# Nanobody substitutions against an integrase domain

The target is an integrase SAM-like N-terminal domain-containing protein from Chloroflexota.

Target sequence: MLYHQVVRPNRKMQNEVFCFITALRGNLTPEAVEQYSQQAFEFAKQHKKTSRISTRATAIIAYPLIITESIPPDALKFITKKYKPSHWGSYEFPVVMELSTQKLHFRKSTPIWGAAYYGMIRKQATQYFGIK

Starting nanobody, numbered sequentially along the chain: QVQLQESGGGSVQAGGSLKLSCAASGRTFSDYAMGWFRQAPGQDREFVATITSDGKPYYADSVKGRFTISRDNAKNTGYLQMNSLKPEDTAVYYCAASRFFFISFEKLYDYWGQGTQVTVSS

A model of the two together, with the target as the first chain:
């Protein structure tokens, strides 16, 4: 599932926010986190609505989110500490929603949106896992 | 390991219907999302539809309302019902399987069939 929003903090700047939501049943691995996050970011680059000659005025901000029952220790360490993708003028912020603890896991520097983001995640978790 | 085999391709006139099947050789089919992709000559492979392991579908915009993806986990088989076919639907159709619950990203599908030709003539 993809949610896309264009945010303009001022007349010279524009951010395109892409929230990708999927789920994985079974053992979540560091490789699965990385592959999903990279493919989601690449999709956002290819599908941004605002093409500009200057990349200075436009940033892509991708939130690749995986919903899973529980996160194994190696994947937890990977998403919170080891995986640090770097892109010129754009951002890749992978997130894991762990249903067993109702916790979000992400790198410390990840900007997290308010109640609307959590509401969207909860809606998708209900739809895919049947959790009320 | 999962092996996938498509069937049900063929030629049909515009406005016609075809039903594709994807037979999986493996007891773990129910653990996988199943997807259909297609490739016309000279074009990149494109996403058509995916269905979660528990039967929830998702479609590309170009096929919504015309195509129906389904699965029968007891038979280890997925299906793509294609109605109101158009000449632009002409392509080789591939089924694929992924460990993700649902996904449209081609590179996150680890297992692929050989493809079946669908030709829609006007």
């Amino acid at each position: 599932m993809l949610y896309h929003q264009v945010v303009r903090p001022n007349r010279k700047m524009q951010n395109e926010v892409f929230c990708f939501i999927t789920a994985l049943r079974g053992n979540l691995t560091p490789e699965a986190v990385e592959q999903y996050s990279q493919q989601a970011f690449e999709f956002a680059k290819q599908h941004k609505k605002t093409s500009r000659i200057s990349t200075r005025a436009t940033a892509i901000i991708a939130y690749p989110l995986i919903i899973t029952e529980s996160i194994p220790p190696d994947a937890l360490k990977f998403i919170t500490k080891k995986y640090k993708p770097s892109h010129w003028g754009s951002y890749e912020f992978p997130v894991v929603m762990e249903l067993s603890t109702q916790k979000l896991h992400f790198r410390k520097s990840t900007p997290i949106w308010g109640a609307a983001y959590y509401g969207m995640i909860r809606k998708q978790a209900t739809q895919y896992f049947g959790i009320k | 390991q999962v092996q996938l085999q498509e069937s049900g391709g063929g030629s049909v006139q515009a406005g016609g219907s075809l039903k594709l099947s994807c037979a999986a050789s493996g007891r773990t089919f129910s653990d996988y999302a199943m997807g259909w992709f297609r490739q016309a000559p000279g074009q990149d492979r494109e996403f058509v539809a995916t269905i979660t392991s528990d039967g929830k579908p998702y479609y590309a915009d170009s096929v919504k309302g015309r195509f129906t993806i389904s699965r029968d986990n007891a038979k280890n088989t997925g299906y793509l019902q294609m109605n109101s076919l158009k000449p632009e639907d002409t392509a080789v159709y591939y089924c694929a399987a992924s460990r993700f619950f649902f996904i449209s990203f081609e590179k996150l599908y680890d297992y692929w069939g050989q493809g079946t030709q669908v030709t829609v003539s006007s």

All structures and effects on binding here are a model's estimates, not measurements.

## F100→L and F101→E

What happens when the binder's CDR3 takes F100→L and F101→E?

Prediction: The pair is predicted to strengthen binding and becomes the working design. L100 keeps only target L24 from the phenylalanine's broad patch. E101 gives up target Y128 but retains the backbone hydrogen bond with A23, forms a salt bridge with R25, and replaces binder F102 in hydrogen bonding to T22. Pairing an acid with the arginine plausibly outweighs the lost aromatic contacts, though neither substitution is tested alone.

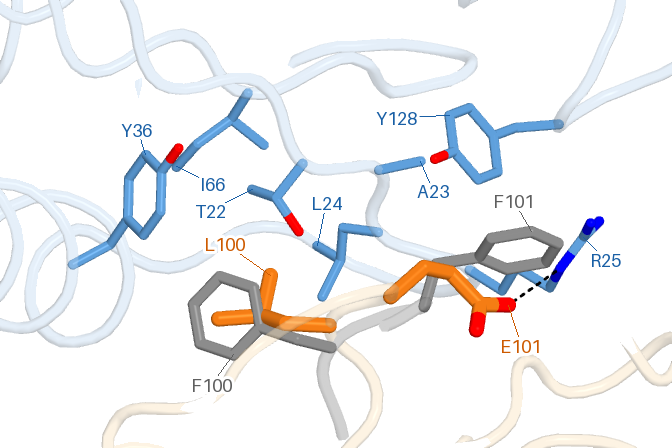
F101→E and F100→L near T22, A23, L24 and R25, with old side chains gray, new ones orange and target residues blue. The close-ups each come from a single predicted structure, whose polar contacts are dashed; only those that persist from model to model count as bonds in the text.

## K56→H, E101→F and K107→Q

How does the binder fare with K56→H in CDR2 and E101→F and K107→Q in CDR3?

Prediction: Binding is expected to weaken sharply, and the candidate is set aside. In the working design, K56 hydrogen bonds to the backbone of target Q127, E101 pairs with R25, and K107 lies against Q39. Phenylalanine cannot form that salt bridge, but with no reliable placement of the binder, the cause stays uncertain.

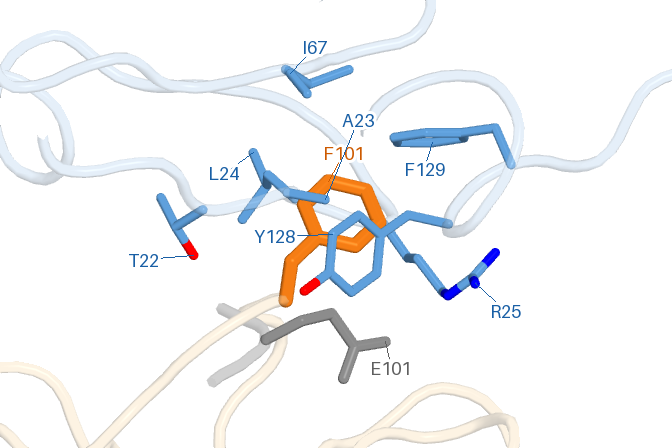
E101→F, overlaid on the earlier pose, near target A23, R25 and Y128.

## L100→G, I103→F and F105→L

What follows from L100→G, I103→F and F105→L, all in CDR3?

Prediction: These are predicted to destabilize the complex greatly and are dropped. Beforehand, L100 meets target L24, I103 meets T22 and Y36, and F105 sits among F20, Q39, A40 and F43. Shrinking two hydrophobic side chains while enlarging another may spoil the fit, although the model finds no dependable arrangement to inspect.

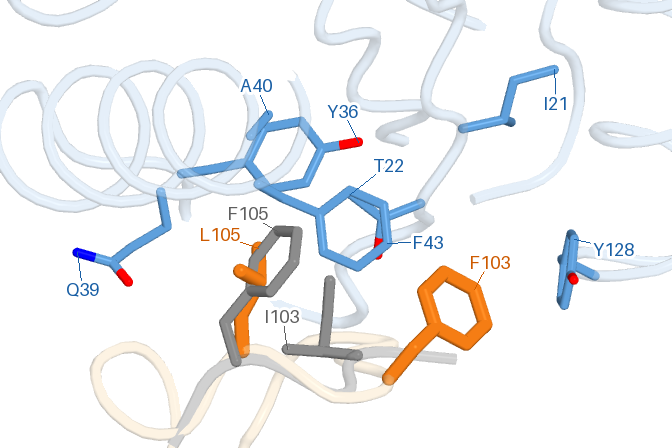
F105→L and I103→F, overlaid on the earlier pose, near target T22, Y36 and F43.

## I103→N

What does I103→N in CDR3 do on its own?

Prediction: It is predicted to strengthen binding greatly and is carried forward. Isoleucine rests on target T22 and Y36, whereas asparagine has no lasting target contact. The gains appear elsewhere: binder Y58 now meets target M1 and hydrogen bonds to the L2 backbone, and binder F102 forms a backbone hydrogen bond with M1. Removing the branched hydrophobic group may let the binder settle against the target's N-terminal strand.

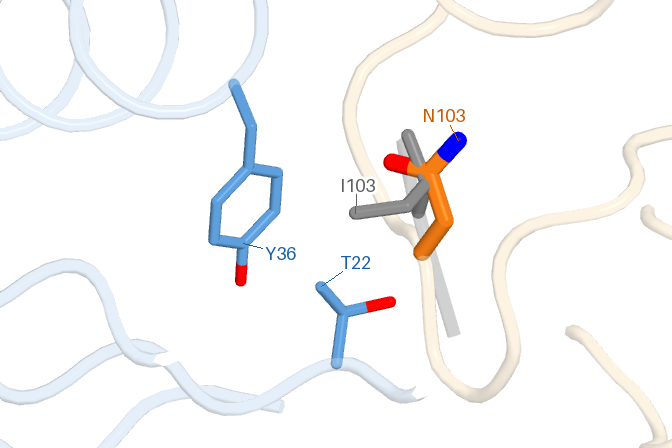
I103→N beside target T22 and Y36.

## T52→S and K56→S

Do T52→S and K56→S in CDR2 make a difference?

Prediction: Modelled binding is essentially unchanged, so the working design stays. Binder K56, which by now only grazes target Y128, loses that contact as serine, while position 52 picks up a faint one with the same tyrosine. Both side chains seem peripheral.

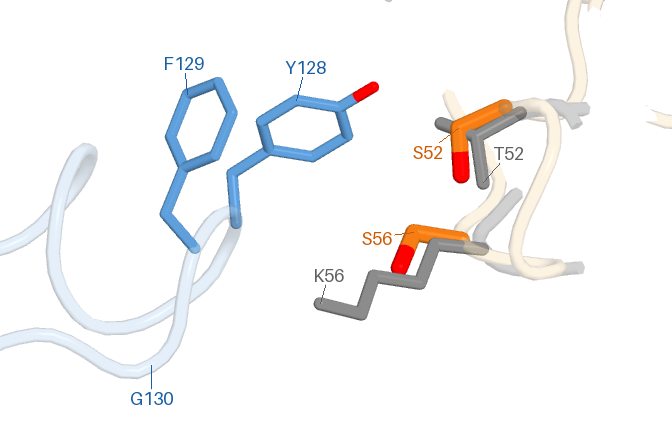
K56→S and T52→S near target Y128, F129 and G130.

## L100→F and E101→F

With N103 in place, what is the effect of L100→F and E101→F?

Prediction: Restoring the phenylalanines is predicted to weaken binding severely, and they are not kept. F100 adds contacts with target T22 and Y36, and F101 reaches Y128, but the R25 salt bridge disappears. Binder F102 bonds to T22 again and loses its backbone bond with M1, while binder Y58 lets go of M1 and L2. The arrangement gained with N103 therefore seems to depend on L100, E101 or both.

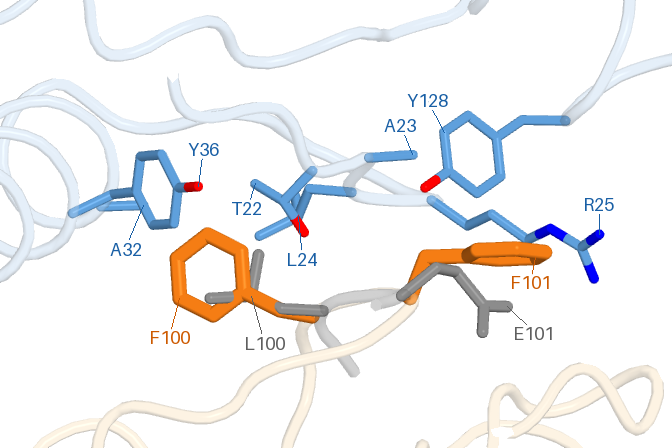
E101→F and L100→F near target T22, R25, Y36 and Y128.

## T52→S

What does T52→S in CDR2 do alone?

Prediction: The computed stability of the complex stays about level, and the working design keeps threonine. Neither side chain holds a persistent contact with the target, so removing a methyl group probably matters little.

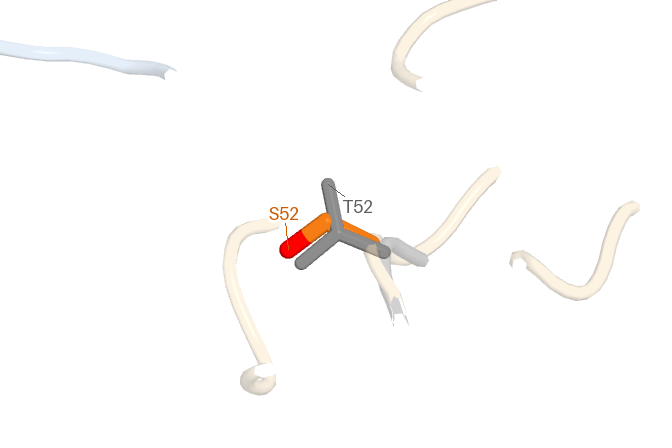
T52→S, with no target residue close enough to be drawn.

## E101→G, F102→W and F105→W

How does CDR3 respond to E101→G, F102→W and F105→W?

Prediction: A large loss of stability is predicted for the complex, and the candidate is discarded. Glycine removes the charge facing target R25. The tryptophans may crowd the sites their phenylalanines fill, with position 102 against target M1, Y128 and F129 and position 105 against F20, Y36, Q39, A40 and F43. The resulting structure is too uncertain to separate these effects.

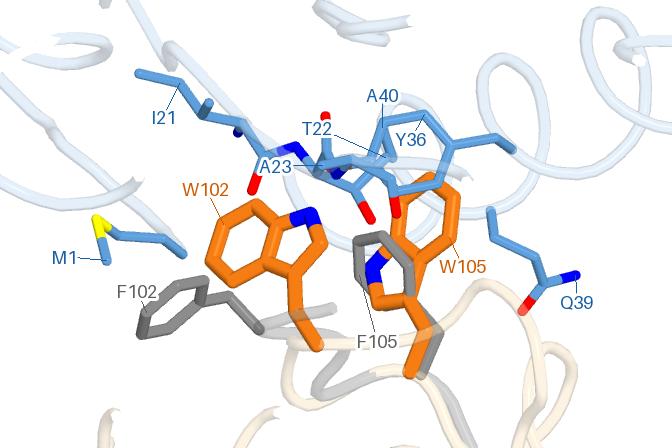
F102→W and F105→W, overlaid on the earlier pose, near target M1, I21, Y36 and Q39.

## F105→Y

What comes of adding a hydroxyl to CDR3 through F105→Y?

Prediction: This alone is predicted to weaken binding greatly, so F105 remains. The phenylalanine occupies a largely hydrophobic site that includes target F20, Y36, A40 and F43. A hydroxyl there might clash or be buried without a partner, but the tyrosine candidate has no trustworthy binding geometry to confirm this.

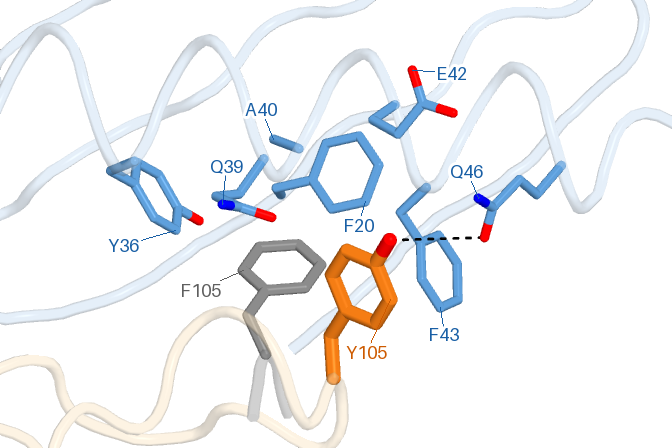
F105→Y among target F20, Y36, Q39, A40 and F43.

## K56→Q and L108→Y

What is the effect of K56→Q in CDR2 with L108→Y in CDR3?

Prediction: Together they are expected to destabilize the complex markedly and are left behind. Binder K56 only brushes target Y128, while L108 lies along the helix at Q35, Y36 and Q39. Since position 56 tolerates serine, the bulky tyrosine is the likelier cause, though it is not isolated and the binder cannot be placed with confidence.

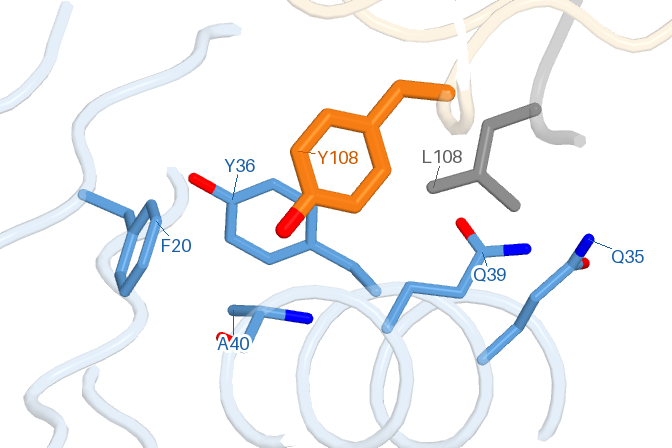
L108→Y near target Q35, Y36 and Q39.

## S53→N and F102→L

Where do S53→N in CDR2 and F102→L in CDR3 leave the design?

Prediction: Expected binding is about the same, and neither is adopted. The serine's hydrogen bond to target R25 gives way to a glancing contact. L102 loses target F129 but still meets M1 and Y128 and keeps the backbone bond with M1, while binder K56 gains contact with Q127. Leucine apparently does most of the phenylalanine's job, although the substitutions could offset each other.

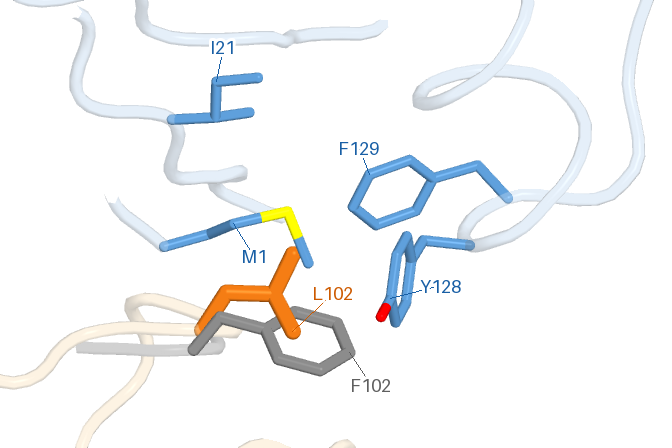
F102→L near target M1, I21, Y128 and F129.

## Y58→W, E101→N and F102→H

What results from Y58→W in CDR2 with E101→N and F102→H in CDR3?

Prediction: The model predicts much weaker binding, so the working design stands. W58 loses the hydrogen bond to target L2 and only skims M1. N101 keeps the bonds to T22 and A23 and meets F129, but lacks the R25 salt bridge. H102 stays against Y128 and F129 yet leaves M1. Loosening the hold on both the N-terminus and the arginine probably explains the loss.

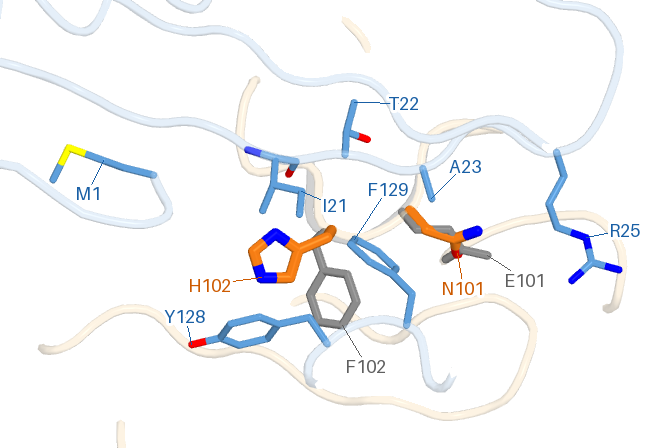
E101→N and F102→H near target M1, A23, R25 and F129.

## K56→H, F105→Y and L108→M

How do K56→H in CDR2 and F105→Y and L108→M in CDR3 combine?

Prediction: The trio is predicted to destabilize the complex strongly and is not retained. No credible bound structure emerges to show what becomes of the contacts of binder F105 and L108 around target Y36 and Q39. F105→Y already causes a large predicted loss alone, so little can be learned about H56 or M108.

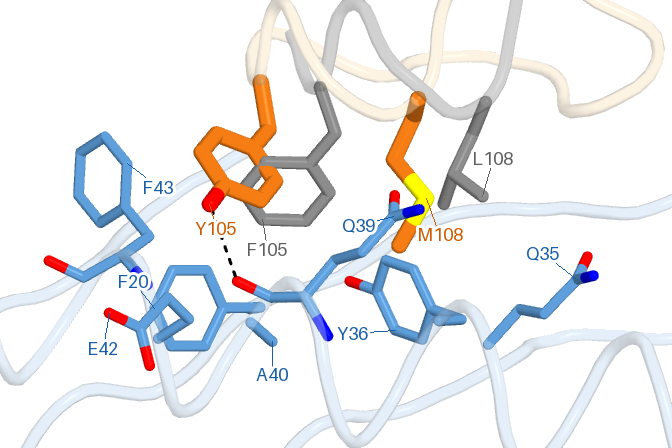
F105→Y and L108→M near target Q35, Y36, Q39 and F43.

## R99→W and F102→V

What do R99→W and F102→V in CDR3 bring?

Prediction: They are expected to weaken binding substantially and are dropped. Binder R99 lightly touches target A23, L24 and R25, while F102 spans M1, Y128 and F129. Valine may be too short for that site, or tryptophan may disturb the loop; the binder's position is too poorly defined to tell.

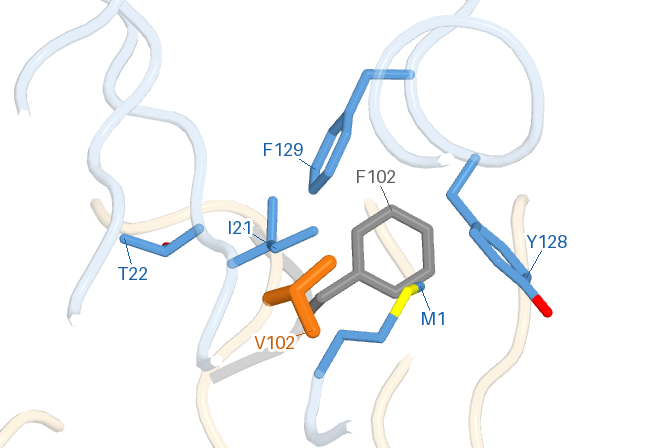
F102→V, overlaid on the earlier pose, near target M1, Y128 and F129.

## T52→S, S53→Q and E106→P

What happens with T52→S and S53→Q in CDR2 and E106→P in CDR3?

Prediction: The combination is predicted to stabilize the complex and becomes the working design. Q53 trades the serine's hydrogen bond with target R25 for packing against it, and binder E101 now also lies against that arginine. Positions 52 and 106 have no sustained target contact before or after. T52→S is neutral alone, so the gain plausibly comes from a closer fit around R25, from proline stiffening CDR3, or both.

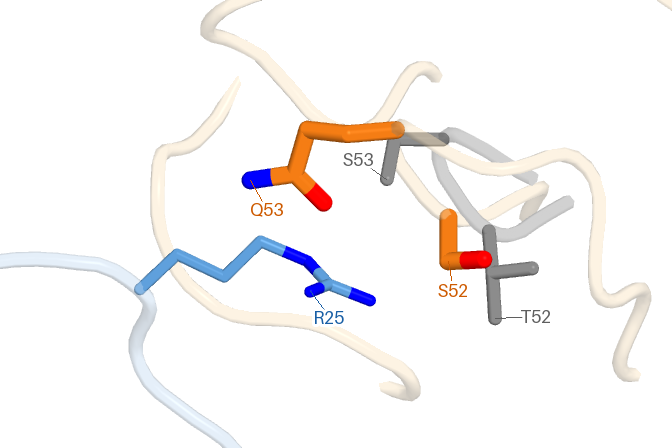
S53→Q and T52→S beside target R25.

## What this target wants from a binder

The best design overall carries T52→S, S53→Q, F100→L, F101→E, I103→N and E106→P. It has a confidently modelled interface and is predicted to bind far more strongly than the starting nanobody.

Final sequence: QVQLQESGGGSVQAGGSLKLSCAASGRTFSDYAMGWFRQAPGQDREFVATISQDGKPYYADSVKGRFTISRDNAKNTGYLQMNSLKPEDTAVYYCAASRLEFNSFPKLYDYWGQGTQVTVSS

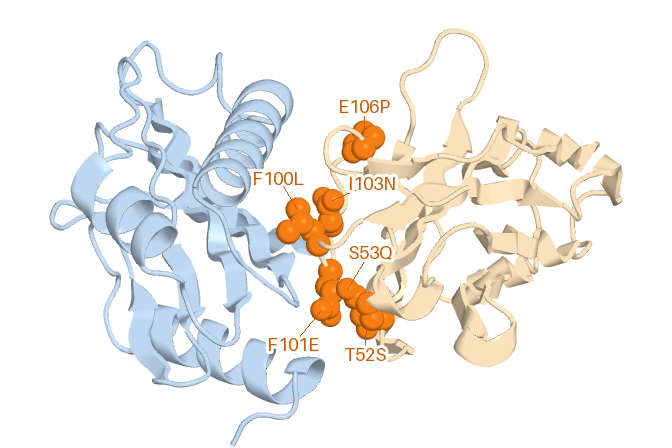
The final complex, with the target pale blue, the binder pale orange and side chains that differ from the start as orange spheres.

The predictions favor acidic side chains around target R25. Binder E101 and D54 form salt bridges with it, Q53 lies alongside, and E101 also hydrogen bonds with T22 and A23. Every candidate that removes E101 fares much worse, though always with other substitutions present.

At the target's N-terminus, they favor binder Y58 against M1 and L2, and a hydrophobic residue at 102, phenylalanine or possibly leucine, between M1 and Y128. These contacts go with polar asparagine at 103 and leucine at 100, which meets target L24.

On the helical face, they favor binder F105 among target F20, Y36, Q39, A40 and F43, with L108 against Q35, Y36 and Q39. Binder positions 52 and 56 tolerate serine.

The clearest things to avoid are tyrosine at 105, isoleucine at 103, and phenylalanines at both 100 and 101. Tyrosine at 108 and tryptophan, histidine or valine at 102 are also suspect, but appear only in combinations.